How do you grip a surface where exposed hydrophobic side chains lie among acidic residues and polar backbone groups? That is the problem posed by this patch of helices and strand on a DUF3037 domain-containing protein from Bacteroidota. Every structure and binding outcome here is a computed prediction, not a measurement.

The target sequence is: MPEKTLYEYAVVRLVPRVEREEFINVGVALYCRKNRFANVLFHIDETRAHLLCPDVDLEMIRKHLESFVKICVGDKDGGKLATLDLTERFRWLTANRSTVIQCSPVHPGLCNDPAVTLQLLFEKLVL

The starting binder, an antibody Fv, is: VH: QVQLQESGPGLVKPSETLSLTCTVSGFSVSNNFLHWVRQAPGKGLEWLGVIRPNGNTYYNTPFTSRLTISVDTSKNQFSLKLSSVTAADTAVYYCARSEAPGALHWGQGTLVTVSS VL: EIVLTQSPDFQSVTPKEKVTITCRASQSVSQFLHWYQQKPDQSPKLLIKHIFQSASGIPSRFSGSGSGTDFTLTINSLEAEDAATYYCQQSLRGPLTFGQGTKLEIK

The predicted pose of the binder on its target:
Amino acid sequence: MPEKTLYEYAVVRLVPRVEREEFINVGVALYCRKNRFANVLFHIDETRAHLLCPDVDLEMIRKHLESFVKICVGDKDGGKLATLDLTERFRWLTANRSTVIQCSPVHPGLCNDPAVTLQLLFEKLVL
Amino acid sequence: QVQLQESGPGLVKPSETLSLTCTVSGFSVSNNFLHWVRQAPGKGLEWLGVIRPNGNTYYNTPFTSRLTISVDTSKNQFSLKLSSVTAADTAVYYCARSEAPGALHWGQGTLVTVSS
Amino acid sequence: EIVLTQSPDFQSVTPKEKVTITCRASQSVSQFLHWYQQKPDQSPKLLIKHIFQSASGIPSRFSGSGSGTDFTLTINSLEAEDAATYYCQQSLRGPLTFGQGTKLEIK
């Protein structure tokens, strides 16, 4: 039987006007210590975003999310935060913030393969 | 180590069903996104379809009426059946597994020729 | 369906040169753009996943960049074994689609 491993995930939210606390899901971040896995998948549904906030700057949001991915995977172009260890990067990315990109609370689960789990969660929660 | 290997007849007659099996090791067919892709001689890559961890399938539009992808968990294999073949179906057929969301790790490929 | 258009279709290159191959998507694919190398009589091999992330065992001379609809694969110092056909692939939307390929040959 395949051995299941513990993972943690958070939903990445677009909150165009932070004071209104309205949001849509735009991504999933997932972390699995045992597999040394961390990644973020994102996609912005532009129609839903514009319905929520007609003036939202989607180009700025995409750039922010691209940085999120680079930090999460530890890419050399992800700046100083991308040089932190895997756990620190995930904790930093999922920390509570009052910014236009926020994360849900972190939720644990068990998986056979964290990459497969991330794809399934992304399809369910974002697409 | 992850490995995929295609097997099946190299020659199929027109109008018959092309049937291939992918034998895998290093992972379970029941817990993965599993794909078939083909490449006609001297041509580009054409995605045929996927079977998902829950057993649901999604086929590329030209193949929806002719293609079946299935899993045999007891043998740790998955398979392709393509009915009513013609010479246009002559290609190298690859099985593949999603590695990191959406990116593929490929099998060795097997040439299938459709000819009288 | 998302169409991927690669440029150039064919390029004859000299060893040690920098080579750039582009892939343009008919609509945004977000980060879901991957690159493969296919040598003659071999199966495709994953080079770069999710725009810029190197697959395991891939030489550092290969890199990827881009965003949205415009993507680039770069080979910084071409080696003779890099003679191959290169494909981009998107996985944001089914059906999964590939570029038409870019064939590199050694001068």
């Amino acid at each position: 039987m395949p051995e299941k491993t513990l993972y943690e995930y958070a939903v990445v939210r677009l909150v165009p006007r932070v004071e209104r606390e309205e949001f849509i899901n735009v991504g999933v971040a997932l972390y699995c210590r045992k597999n040394r896995f961390a990644n973020v998948l994102f996609h912005i549904d532009e129609t839903r975003a514009h319905l929520l906030c007609p003036d939202v700057d989607l180009e700025m949001i995409r750039k922010h999310l691209e940085s999120f991915v680079k930090i999460c995977v530890g890419d050399k172009d992800g700046g100083k935060l991308a040089t932190l260890d895997l756990t620190e990067r995930f904790r930093w990315l999922t920390a509570n913030r009052s910014t236009v990109i926020q994360c849900s609370p972190v939720h644990p689960g068990l998986c056979n393969d964290p990459a497969v789990t991330l794809q399934l969660l992304f399809e369910k929660l974002v697409l | 180590q992850v490995q995929l290997q295609e097997s099946g007849p190299g020659l199929v007659k027109p109008s018959e069903t092309l049937s291939l099996t992918c034998t895998v090791s290093g992972f379970s067919v029941s817990n993965n996104f599993l794909h078939w892709v083909r490449q006609a001689p001297g041509k580009g890559l054409e995605w045929l379809g996927v079977i998902r961890p829950n057993g649901n399938t999604y086929y590329n539009t030209p193949f929806t009426s002719r293609l079946t992808i299935s899993v045999d968990t007891s043998k740790n294999q998955f398979s392709l059946k393509l009915s009513s073949v013609t010479a246009a179906d002559t290609a190298v057929y690859y099985c593949a597994r999603s590695e990191a969301p959406g990116a593929l790790h490929w099998g060795q490929g097997t040439l299938v020729t459709v000819s009288s | 369906e998302i169409v991927l258009t690669q440029s150039p279709d064919f390029q004859s290159v000299t060893p040690k040169e920098k080579v750039t191959i582009t892939c343009r998507a008919s609509q945004s694919v977000s980060q879901f753009l991957h690159w493969y190398q296919q040598k003659p009589d071999q199966s495709p091999k994953l080079l770069i996943k999710h725009i810029f992330q190197s697959a395991s065992g891939i030489p550092s001379r290969f890199s990827g960049s881009g965003s949205g609809t415009d993507f680039t694969l770069t080979i910084n110092s071409l080696e003779a074994e890099d003679a191959a056909t290169y494909y981009c692939q998107q996985s944001l939307r089914g059906p999964l689609t590939f570029g038409q390929g870019t064939k590199l040959e050694i001068k």

Binder residues carry H: or L: for the heavy or light chain, and target residues have no prefix. Numbering runs sequentially along each chain. Each step modifies the current lead, the best design so far.

The first step pairs L:Q31V with L:Q53V. L:Gln31 hydrogen-bonds to the backbone of Val40 and Phe42 and rests against Leu41 and Phe42, while L:Gln53 touches Val73. The pair is predicted to make a far looser binder, and the starting design stays. No reliable pose emerges. Valine's side chain cannot form those hydrogen bonds, a plausible cost, but either swap could be responsible.

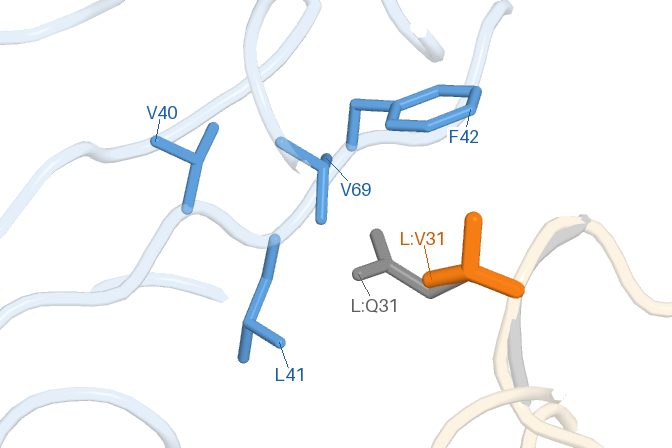
L:Q31V is overlaid on the earlier pose near Val40, Leu41 and Phe42, with the old side chain gray, the new one orange and target residues blue. Dashes in these pictures mark polar contacts in a single prediction; the description keeps to bonds found in a majority of the models.

Next come H:P101L and L:F32V. H:Pro101 lies against Leu41 and Gln119, and L:Phe32 against Leu41 and Phe122. Predicted binding suffers, so both are dropped. The leucine keeps proline's partners, reaches Phe122 and hydrogen-bonds through its backbone to Gln119, while the valine loses steady contact. Either the added bulk or the missing ring might be the cause.

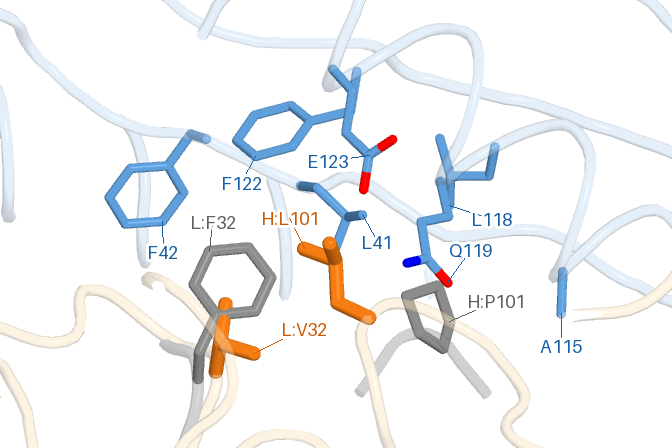
H:P101L and L:F32V are shown with Leu41, Gln119 and Phe122.

L:S30F and L:Q53W replace a serine hydrogen-bonded to His43 and the glutamine beside Val73. When introduced into this binder, they greatly impair predicted binding and are discarded. The variant cannot be placed with confidence, so crowding by the large rings is only a guess.

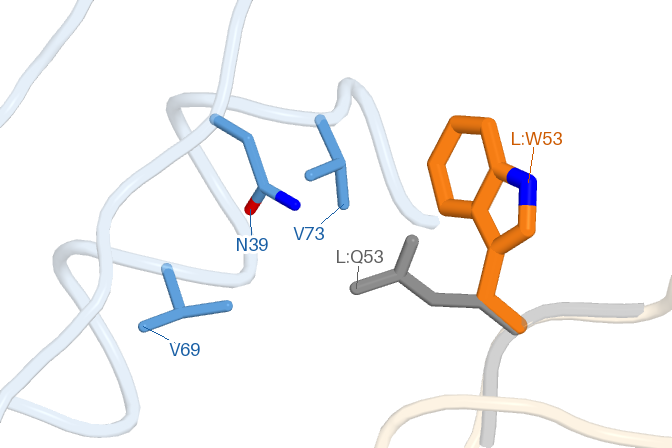
L:Q53W is overlaid on the earlier pose near Asn39, Val69 and Val73.

The following step combines H:N31G, H:P101G, H:L104A and L:R93K. H:Asn31 hydrogen-bonds to Asn112 and L:Arg93 to His43, H:Pro101 meets Leu41 and Gln119, and H:Leu104 has no lasting target contact. Introduced into the current lead, the swaps produce a predicted gain in binding, and all carry forward. H:Gly101 makes a backbone hydrogen bond to Gln119, H:Gly31 grazes Val116, and H:Ala104 and L:Lys93 have no stable partner on the target. Nearby, L:Ser30 shifts its hydrogen bond from His43 to the Phe42 backbone, and L:His50 meets Leu41. Smaller, more flexible residues may let the loops settle, though no single swap can claim the credit.

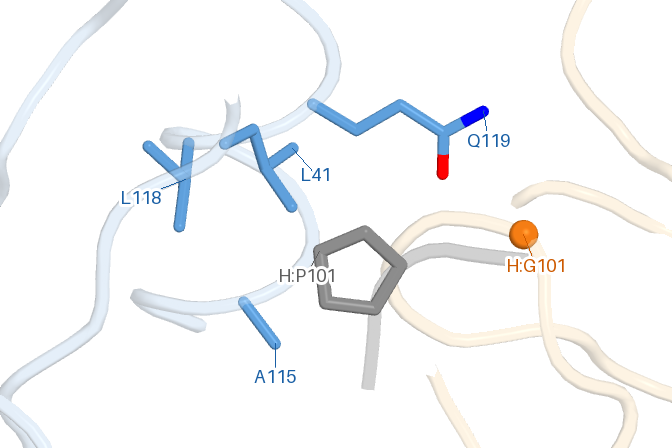
H:P101G is shown with Leu41, Ala115 and Gln119.

H:Asn32 only brushes Val116. Consider H:N32Y, which tends to improve modelled binding and joins the current lead. The tyrosine lies against Asp113 and Val116 and hydrogen-bonds to Asp113, which loses its salt bridge to H:Arg97. A ring bearing a hydroxyl can serve both a hydrophobic and an acidic neighbor, apparently well enough to outweigh that loss.

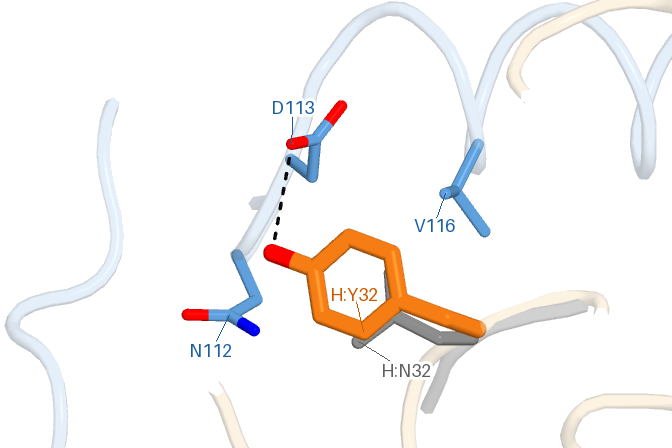
H:N32Y is shown with Asn112, Asp113 and Val116.

H:Y32N then removes that tyrosine from Asp113 and Val116, while L:Q31E replaces the amide bonded to the Val40 and Phe42 backbone. In simulations of the complex, this variant is predicted to bind far less favorably than the current lead, which stands. The asparagine hardly reaches the target, although the H:Arg97 salt bridge returns. The glutamate keeps the bond to Phe42 but loses Val40, probably because a carboxylate cannot donate a hydrogen bond. That may add to the cost of undoing the previous step.

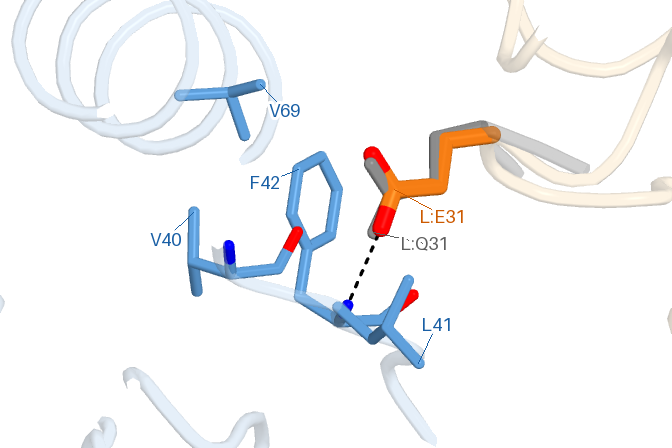
L:Q31E is shown with Val40, Leu41 and Phe42.

L:L96Y alters a leucine with no persistent target contact. It is expected to make the binder neither tighter nor looser, and is not kept. The tyrosine just skims Gln119, presumably too lightly to matter.

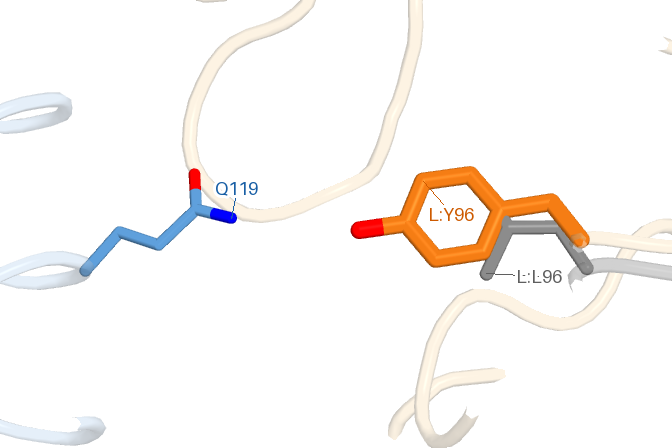
L:L96Y is shown with Gln119.

H:Y32W and H:F33W enlarge adjacent rings, the first sitting on Asp113 and Val116, the second on Val116, Gln119 and Leu120. Computed binding suffers badly, and the current lead holds. The tryptophans cover the same residues, but the hydrogen bond to Asp113 disappears and H:Pro53 leaves Leu120. Extra aromatic surface seems a poor trade for those interactions.

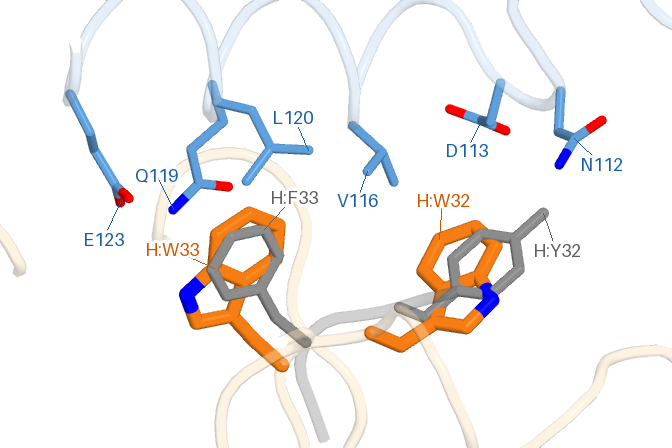
H:Y32W and H:F33W are shown with Asp113, Val116, Gln119 and Leu120.

H:F33N replaces the same ring on Val116, Gln119 and Leu120, and L:S30K replaces a serine now lightly touching Phe42 and His43. Together they severely impair predicted binding, and neither is retained. There is no dependable pose to inspect, but a small polar asparagine would be expected to cover that hydrophobic patch poorly. The lysine's share is unknown.

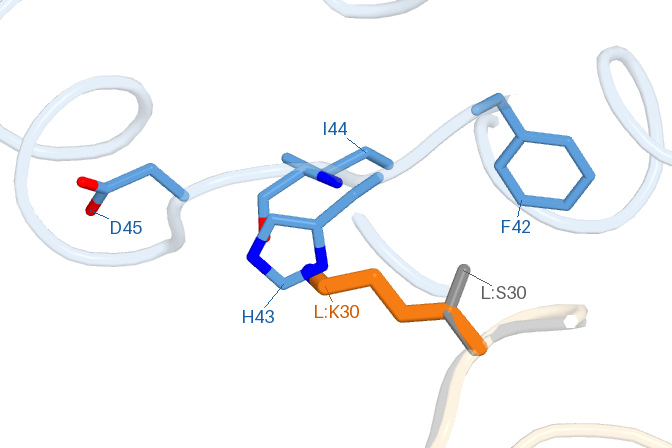
L:S30K is overlaid on the earlier pose near Phe42, His43 and Asp45.

Another step brings H:G31V, H:Y32R, L:H50Y and L:Q53Y. H:Gly31 grazes Val116, H:Tyr32 engages Asp113 and Val116, L:His50 meets Leu41, and L:Gln53 touches Val73 and now hydrogen-bonds to Asn39. Introduced into the current lead, the set produces a large predicted loss in binding and is rejected. H:Val31 brushes Asn112 and Val116, and H:Arg32 forms a salt bridge with Asp113 but leaves Val116. L:Tyr50 stays on Leu41, while L:Tyr53 bonds to Asp75. Elsewhere, H:Ala100 loses Leu41 and Gln119, and L:Phe52 loses Val69. The new polar contacts apparently fail to repay the lost packing.

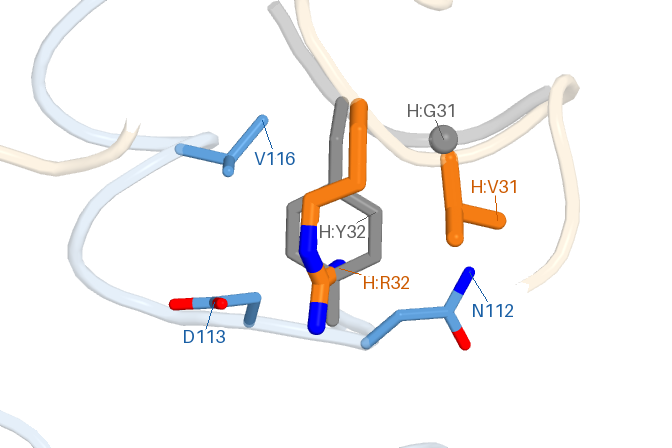
H:Y32R and H:G31V are shown with Asn112, Asp113 and Val116.

L:Phe32 still rests on Leu41 and Phe122. Consider L:F32V by itself, which tends to leave predicted binding alone, so the phenylalanine stays. The valine makes no lasting contact, and H:Ala100 lets go of Leu41 and Gln119. The contacts do not explain this tolerance. It does suggest that H:P101L was the costly swap in the second step, although the background differed.

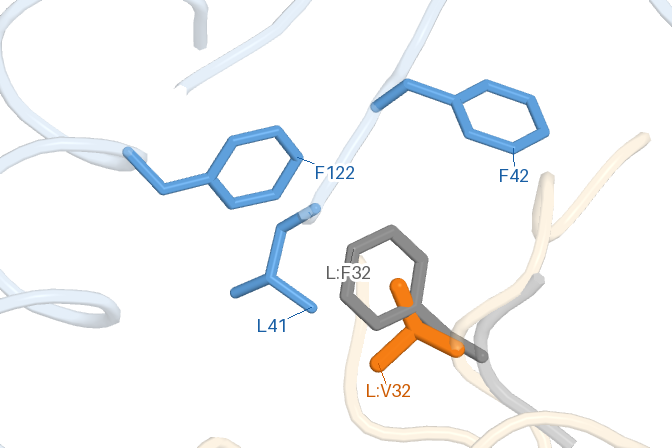
L:F32V is shown with Leu41, Phe42 and Phe122.

H:G31D and L:Q31N change the glycine grazing Val116 and the glutamine lying along Val40, Leu41 and Phe42. This variant is predicted to bind more favorably and becomes the current lead. H:Asp31 only skims Asn112 and Val116. L:Asn31 gives up Leu41 but preserves the backbone hydrogen bonds to Val40 and Phe42. H:Glu99 gains contact with Val116, L:Ser30 settles against Phe42, and H:Ala100 trades Leu41 and Gln119 for Ala115. A shorter amide may draw the loop closer, though the aspartate could also contribute.

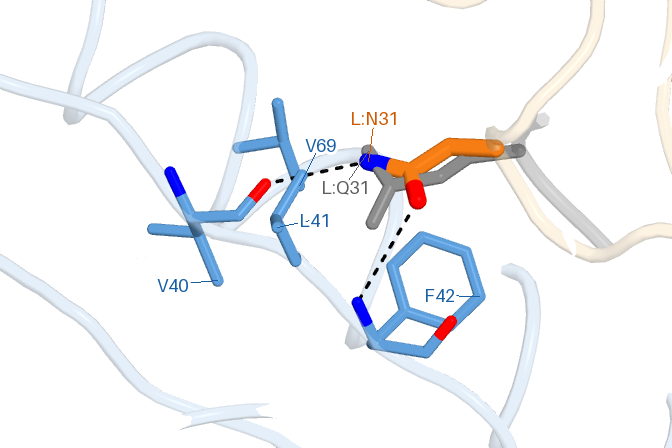
L:Q31N is shown with Val40, Leu41 and Phe42.

Now H:E99Y accompanies L:F32V. H:Glu99 lies on Ala115 and Val116, and L:Phe32 on Leu41 and Phe122. As modelled, the pair makes a looser binder and is set aside. The tyrosine touches only what glutamate did, and the valine again disengages, while L:Leu92 reaches Phe122. Since L:F32V was about neutral in the preceding lead, suspicion falls on the bulkier tyrosine or on the combination.

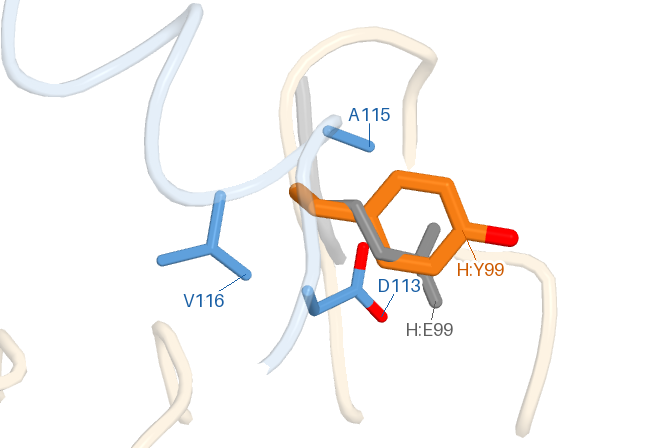
H:E99Y is shown with Asp113, Ala115 and Val116.

H:R52Y, H:P53R, L:N31W and L:Q53E arrive together. The outgoing residues supply, respectively, a salt bridge to Glu123, contact with Leu120, hydrogen bonds to the Val40 and Phe42 backbone, and a hydrogen bond to Asn39. When introduced into this binder, the swaps sharply impair predicted binding, and none is kept. No trustworthy pose results. Disturbing both chains' contacts could explain this, but the blame cannot be divided.

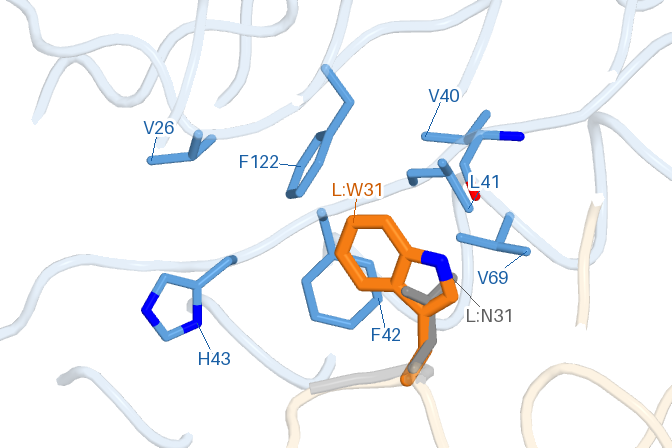
L:N31W is overlaid on the earlier pose near Val40, Leu41 and Phe42.

H:A100K lengthens a small side chain resting on Ala115. On this swap, predicted binding suffers, and alanine stays. The lysine reaches Leu41 and Gln119, with a backbone hydrogen bond to the latter, but H:Pro53 loses Leu120 and L:Ser30 loses its hold on Phe42. Making room for it may shift the binder at the expense of contacts elsewhere.

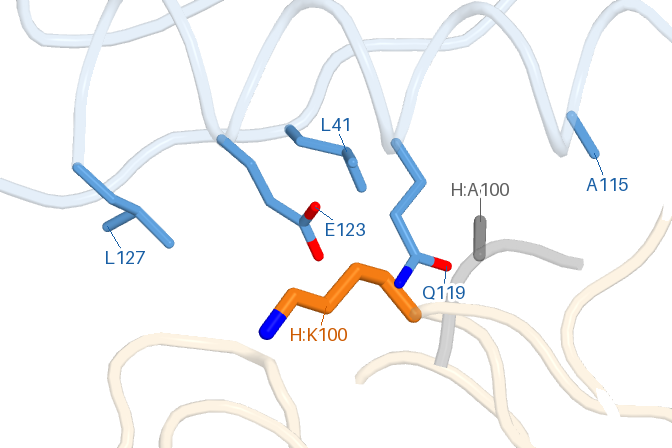
H:A100K is shown with Leu41, Ala115 and Gln119.

The best design overall therefore carries H:N31D, H:N32Y, H:P101G, H:L104A, L:Q31N and L:R93K relative to the start. It is predicted to bind far better than the starting design, with a confidently modelled interface.

Its sequence is: VH: QVQLQESGPGLVKPSETLSLTCTVSGFSVSDYFLHWVRQAPGKGLEWLGVIRPNGNTYYNTPFTSRLTISVDTSKNQFSLKLSSVTAADTAVYYCARSEAGGAAHWGQGTLVTVSS VL: EIVLTQSPDFQSVTPKEKVTITCRASQSVSNFLHWYQQKPDQSPKLLIKHIFQSASGIPSRFSGSGSGTDFTLTINSLEAEDAATYYCQQSLKGPLTFGQGTKLEIK

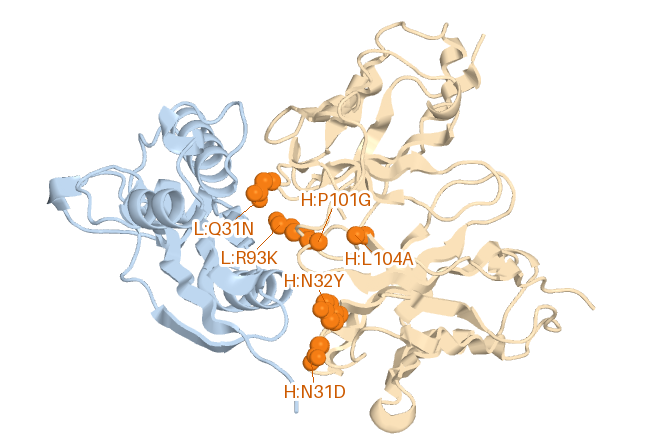
The final complex is shown with the target pale blue, the binder pale orange and the side chains that differ from the start as orange spheres.

On the helix from Ala115 to Glu123 and the loop before it, the predictions favor packing combined with well-placed polar groups. The clearest evidence is for H:Tyr32, which covers Val116 while hydrogen-bonding to Asp113. H:Phe33 and H:Pro53 continue the cover over Leu120, and H:Arg52 pairs with Glu123, although these were changed only in combinations. Small residues, as in H:Ala100 and H:Gly101, appear to suit the neighboring loop.

Along the strand, the predictions favor an amide that can both donate and accept backbone hydrogen bonds, as L:Asn31 can at Val40 and Phe42. Modest polar residues flank it, L:Ser30 at Phe42 and His43 and L:Gln53 at Asn39. L:Phe52 covers Val69 and Val73 but was never varied, while the L:Phe32 ring appears dispensable. The predictions disfavor variants that strip the strand's hydrogen-bonding partners, add bulk from H:Glu99 through H:Gly101, or put tryptophan at the contact positions tried. They favor judging any new contact by what the rest of the interface gives up for it.